Interface mutations in a minibinder directed at a Vibrio DUF2513 domain-containing protein

The starting design was a 63-residue minibinder, modelled with its β-strands lying against a DUF2513 domain-containing protein from Vibrio. All structures and binding effects described here were inferred by computation, and none was measured.

Target sequence, possibly one domain of the protein: MRIDLDYMKALLVPFLESENAHITAQDWESAGITIKEQGKMNEKFLFHLTLLVENGLISNDALESYDLESVGVISYLSGEKAMAIRPLRLTQNGHDFATILENSEALQRLKSDFKNMTFDVIFDTGKTLMSAFAKKKLNDLGLI

Starting binder sequence: GVPEVARAAAERLNLNARLVSVVGNRFWYRARHKDTGKIYLLYVKQEGDRYTVELYDPIDFKN

Folding the sequences together gives this model.
């Protein structure tokens, strides 16, 4: 499965739109994200959630992001999975990445030219684009 | 210990609980409310002599 940037944006936007410091997996379901499918965890959800945790983009309310359990994915001894509805937040890196994907020009450039790259390349490129936009804005305002 | 803490918490909350996950000092129980049949995940974490006990609603994939 490859990274789907529209799907990652859909996972991250609920954090930006919430008036609360935290969201839960129920907020994802309310936003139309399928978590449970035919008695098991949706594979697209699991793949992208794993990327969010692995890259330190989200944590629980105790600022823990050590593995999928931190965000509520529990692997039973039987090998089955469940999801505990834990409070979730964006880390600083998570907020930075969500802001990049919320910028329409950045998102479209990443989707057209970088979608098949690794996560690190996508994020680093996104940061560079946002920096370039900020410099242009300062120049347009006459501040540089 | 953790079994005693989990049993006390389950009794207080009127739950039947069984252990489903152990990772280091973190323990998860699948718990069913004795009256309503509603499913929860009961979390117990041990740090020396201190115990953290939390109850979560699940998105449970096992029936």
């Amino acid at each position: 499965m490859r990274i789907d940037l529209d799907y990652m944006k859909a996972l991250l936007v609920p954090f930006l739109e919430s008036e609360n410091a935290h969201i839960t997996a129920q907020d994802w379901e309310s936003a139309g994200i399928t978590i449970k499918e035919q008695g098991k965890m949706n594979e697209k959800f699991l793949f992208h959630l794993t990327l969010l945790v692995e890259n330190g983009l989200i944590s629980n309310d105790a600022l823990e992001s050590y593995d999928l359990e931190s965000v509520g994915v529990i692997s039973y001894l039987s090998g089955e999975k469940a999801m505990a509805i834990r409070p979730l937040r964006l880390t600083q890196n998570g907020h930075d990445f969500a802001t990049i994907l919320e910028n329409s020009e950045a998102l479209q450039r990443l989707k057209s030219d970088f979608k098949n790259m690794t996560f690190d390349v996508i994020f680093d490129t996104g940061k560079t684009l946002m920096s370039a936009f900020a410099k242009k804005k300062l120049n347009d305002l006459g501040l540089i | 210990g953790v079994p005693e803490v989990a049993r006390a918490a389950a009794e207080r909350l009127n739950l039947n609980a069984r252990l489903v996950s152990v990772v280091g000092n973190r323990f998860w129980y699948r718990a069913r409310h004795k009256d309503t049949g509603k499913i929860y995940l009961l979390y117990v974490k041990q740090e020396g002599d201190r115990y953290t006990v939390e109850l979560y609603d699940p998105i449970d994939f096992k029936n």

Residues belong to the binder unless assigned to the target. W28 and Y56 rested on target A84 and R86, while R26 formed salt bridges with target D67 and E69, and K45 with target E64. V20, D57 and I59 made backbone hydrogen bonds to target L77, I85 and M83, respectively. I59 and F61 covered a hydrophobic patch around target I35 and M83. Each new design was made from, and compared with, the best so far, termed the reference.

Versus the starting design, the V23K variant was predicted to be the stronger binder. Valine on the first strand had only grazed target E69, whereas lysine formed a salt bridge with target D67, plausibly complementing this acidic patch. L41 also gained contact with target Y76. V23K was carried forward.

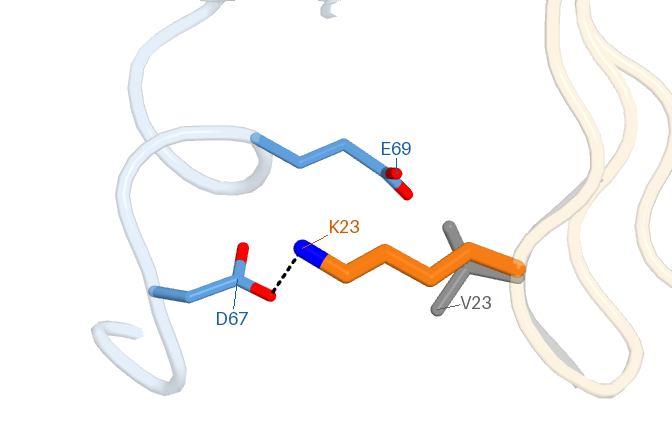
V23K beside target D67 and E69, with the old side chain gray, the new one orange and target residues blue. Each close-up shows one of several predicted models, with close polar atoms joined by dashes; some don't hold up in repeat predictions, and the text doesn't count them.

With D57E, recognition of the target was expected to continue unaltered. This loop residue bonded to target I85 through its backbone, which the longer acid also did, although F61 lost contact with target K81. The reference kept aspartate.

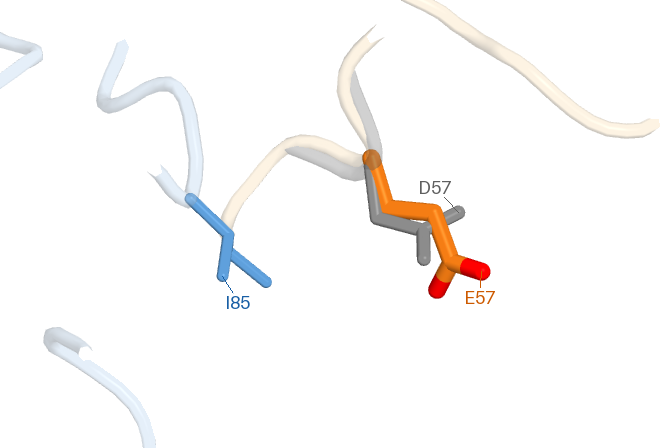
D57E with target I85.

For I59R, the prediction was far worse binding. Isoleucine on the fifth strand had nestled against target I35 and I85, and the variant could not be placed reliably. A long, charged side chain probably suited that nonpolar surface poorly, and I59 was retained.

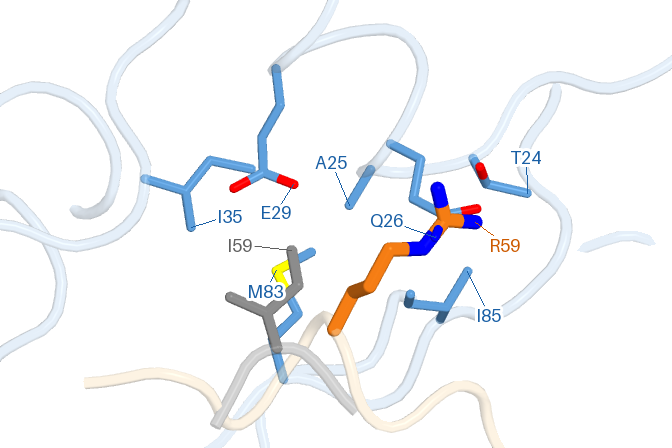
I59R laid onto the earlier design's pose, with target residues including I35, M83 and I85.

The Y56E variant was predicted to bind much less avidly than the reference and was discarded. Tyrosine on the fourth strand had lain across target A84, I85 and R86 and hydrogen-bonded to the arginine. The variant had no dependable pose, suggesting that a charge complementary to target R86 could not replace the ring.

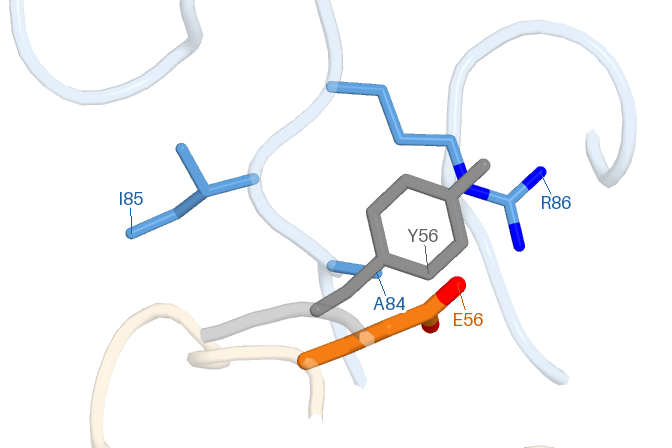
Y56E with target A84, I85 and R86.

Against the reference, R26I was modelled as the weaker binder and was set aside. Arginine on the second strand had leaned on target Y66 and paired with target D67 and E69; isoleucine merely brushed the glutamate. W28 and E54 also lost contact with target R86, and R30 with target Y76. Lost charge pairing was a likely cause.

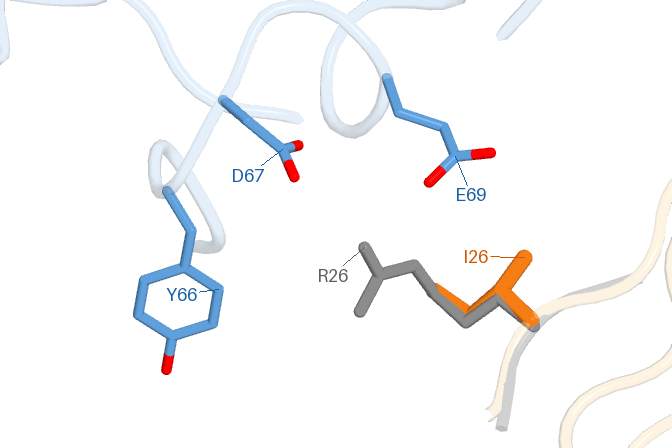
R26I with target Y66, D67 and E69.

With D57L, recognition was expected to deteriorate sharply, and the reference stood. Aspartate had made a backbone bond to target I85, but no trustworthy arrangement emerged for leucine. Since leucine has the same backbone groups, that contact did not explain the result.

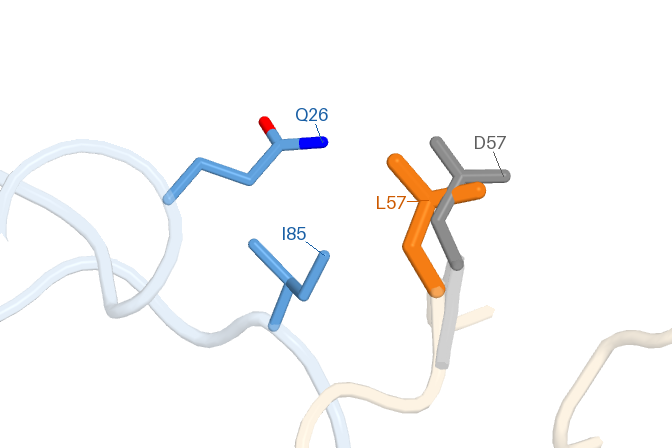
D57L laid onto the earlier design's pose, with target Q26 and I85.

In short, the prediction for K23F was worse binding, so lysine stayed. The salt bridge to target D67 gave way to glancing contact with target D67 and E69, while R26 lost its packing on target Y66, and R30 on target Y76. A bulky nonpolar ring may have been a poor neighbor for the acids.

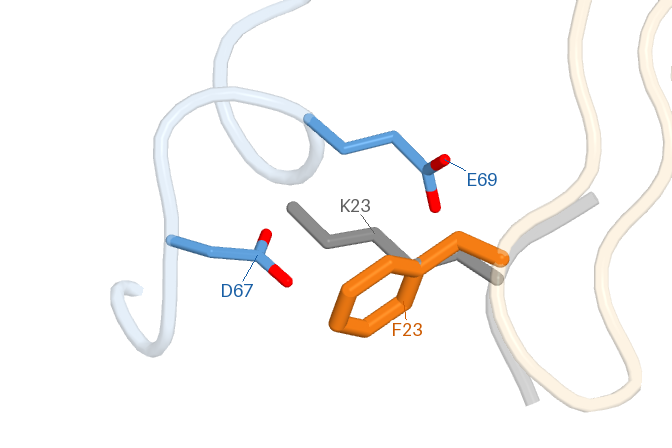
K23F with target D67 and E69.

The K23S variant was predicted to bind about as well as the reference and was not adopted. Serine gave up the salt bridge to target D67 and scarcely reached target E69. The bridge therefore seemed dispensable, at least with a small polar replacement.

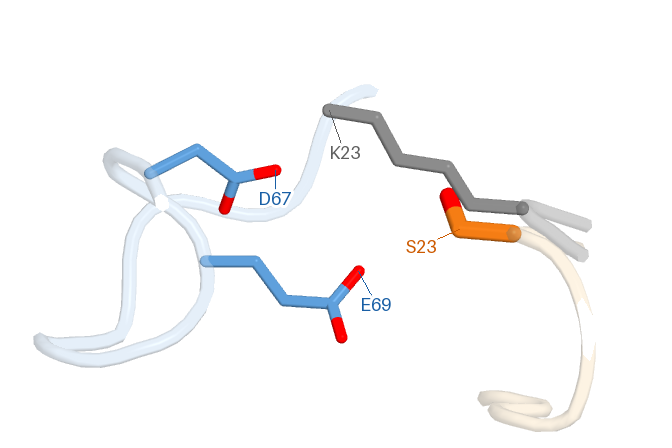
K23S with target D67 and E69.

Compared with the reference, P58A was computed to be the stronger binder. Both proline and alanine, on the fifth strand, made only marginal contact with target M83 and I85, but neighboring D57 now settled against target I85. Removing the proline ring may have let the backbone fit more closely. P58A joined V23K in the reference.

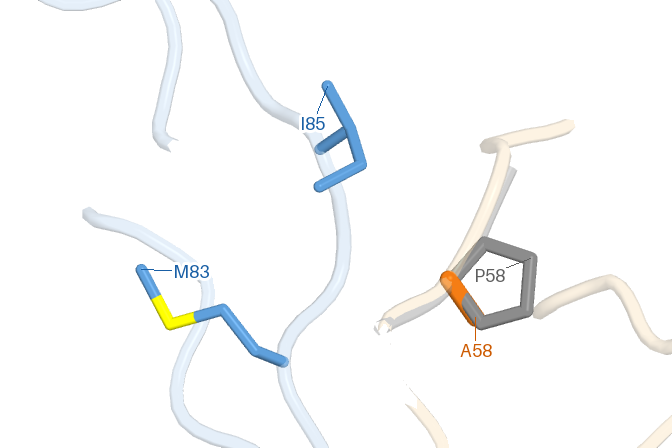
P58A with target M83 and I85.

With W28I, recognition was predicted to deteriorate. Tryptophan on the second strand had spanned target E69, I74, A84 and R86 and hydrogen-bonded to the glutamate; isoleucine reached only target I74. S21 and R26 also lost contacts, and gains at Y43 and F61 apparently could not make up for the missing indole. W28 was kept.

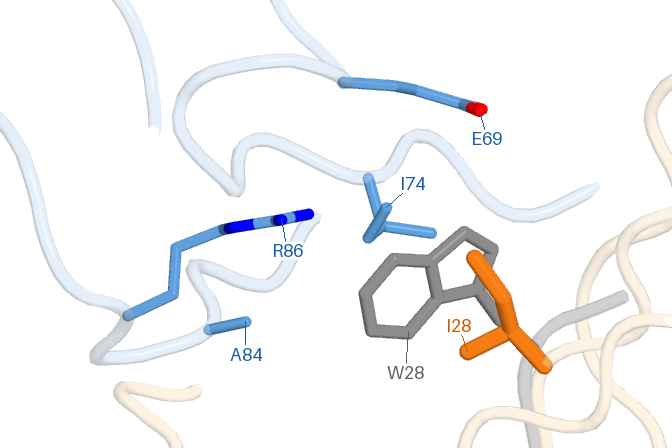
W28I with target E69, I74, A84 and R86.

For R26M, the computed outcome was far worse binding, and arginine remained. Methionine only skimmed target E69, giving up the salt bridges and the contact with target Y66, while W28 parted from target R86. Both nonpolar replacements thus pointed to a need for charge, though the contacts did not explain the larger penalty here.

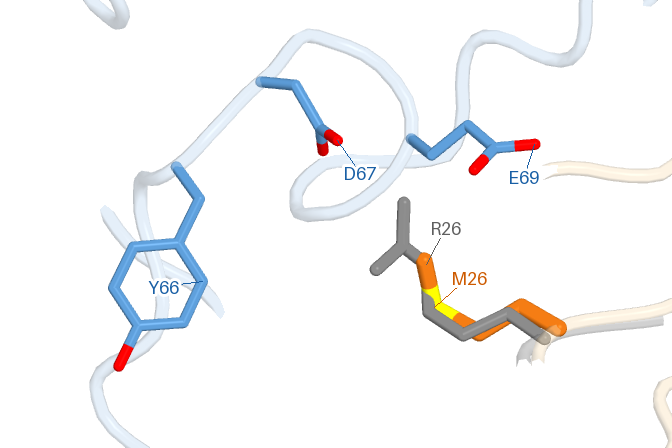
R26M with target Y66, D67 and E69.

The R30H variant was expected to bind about as avidly as the reference, which stayed unchanged. Arginine on the second strand had rested on target Y76, whereas histidine hardly met it, and R26 lost its salt bridge to target D67. Neither loss appeared costly.

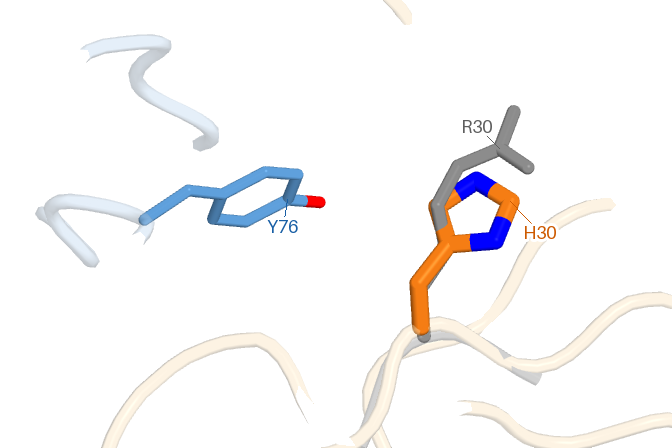
R30H with target Y76.

Versus the reference, D60L was predicted to be the stronger binder and was carried forward. This fifth-strand position kept its backbone bond to target K36 but lost a hydrogen bond to target Y76. Y56 gained contact with target I85, I59 with target K36, and F61 a backbone bond with target K81, while S21, R26 and R30 lost contacts with target S75, D67 and Y76, respectively. Leucine added no contact itself, so the benefit may have come from this resettling.

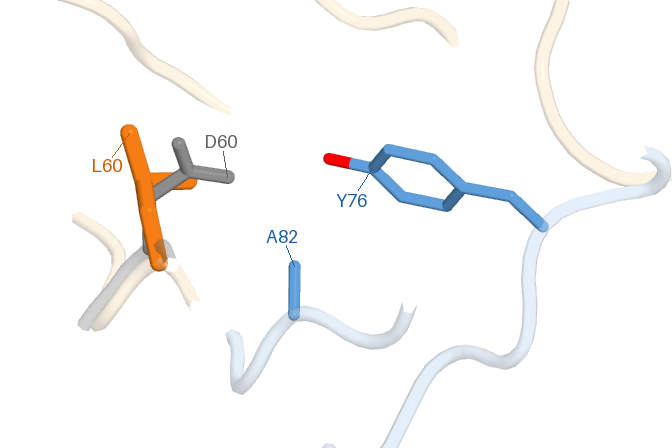
D60L with target Y76 and A82.

When R30H was made in this new reference, recognition was expected to improve. Arginine now only grazed target Y76, whereas histidine lay against it and hydrogen-bonded to it. L41 also met target Y76, although Y56 lost contact with target I85. Only D60L distinguished the two R30H variants, so removing the aspartate may have freed the target tyrosine for histidine. R30H was adopted.

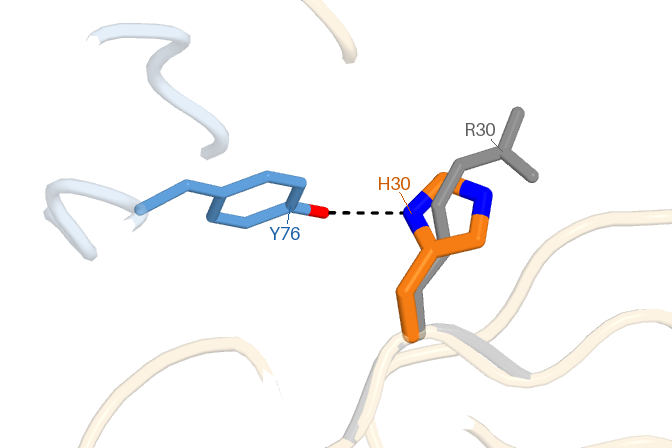
R30H in the L60 background, with target Y76.

For the reversion K23V, the prediction was essentially no change in binding, and lysine was kept. The salt bridge to target D67 was replaced by faint contact with target E69. The earlier advantage of lysine apparently depended on the rest of the sequence.

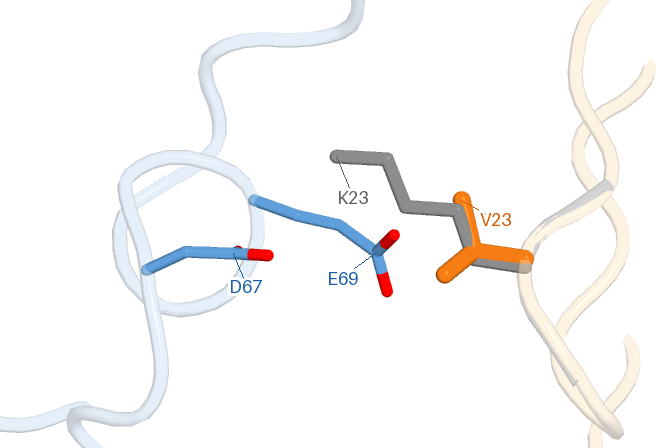
K23V with target D67 and E69.

The K62S variant was modelled to bind about as well as the reference and was not retained. In this loop, serine preserved the backbone bond to target G39 and traded packing on that glycine for a further hydrogen bond. E54 gained a salt bridge with target R86. These changes may have roughly balanced.

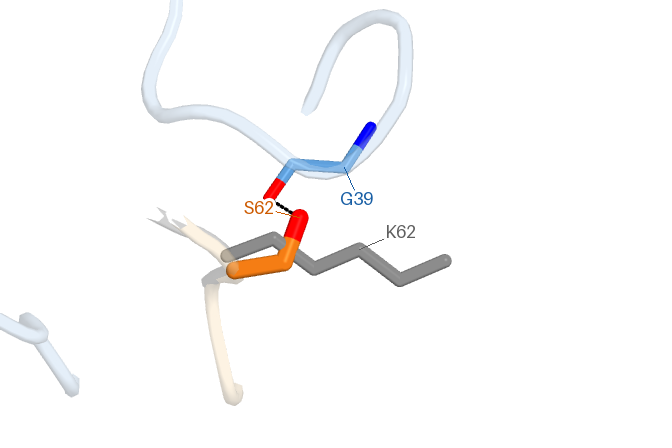
K62S with target G39.

Relative to the reference, D57Y was predicted to be an equally good binder, and aspartate stayed. Both residues lay against target I85 and bonded to its backbone. Tolerance of glutamate and tyrosine, albeit in different backgrounds, argued against size alone as the trouble with leucine.

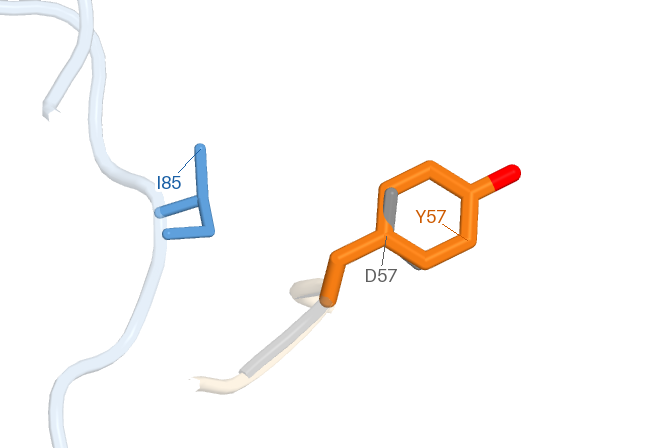
D57Y with target I85.

The best design overall combined V23K, R30H, P58A and D60L. It was predicted to bind far better than the starting design, and its interface was modelled with confidence.

Final binder sequence: GVPEVARAAAERLNLNARLVSVKGNRFWYHARHKDTGKIYLLYVKQEGDRYTVELYDAILFKN

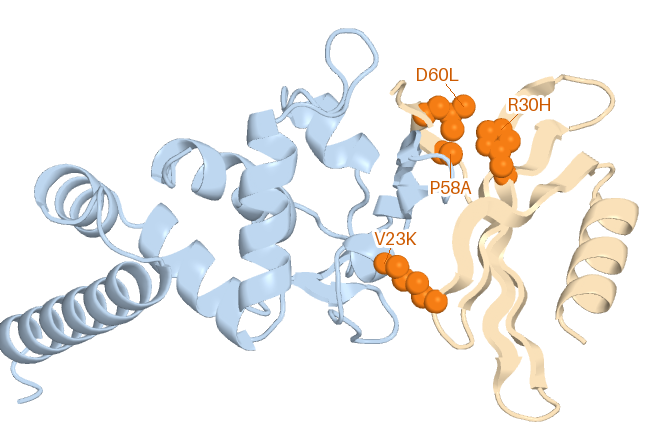
The final complex, with the target pale blue, the binder pale orange and side chains that differ from the start as orange spheres.

Against this target, the predictions favored arginine at binder position 26 facing the acidic patch, large aromatics able to hydrogen-bond at 28 and 56 over target A84 and R86, and a hydrophobic residue at 59 against target I35 and I85. V20, L41, K45 and F61 also carried the modelled interface but were never varied. Alanine was preferred to proline at 58, leucine to aspartate at 60, and histidine to arginine at 30 once L60 was present. Position 23 accepted lysine or serine, and later valine, while 62 accepted lysine or serine. The predictions argued against nonpolar replacements at 26, isoleucine at 28, charged residues in place of Y56 or I59, phenylalanine at 23 and leucine at 57.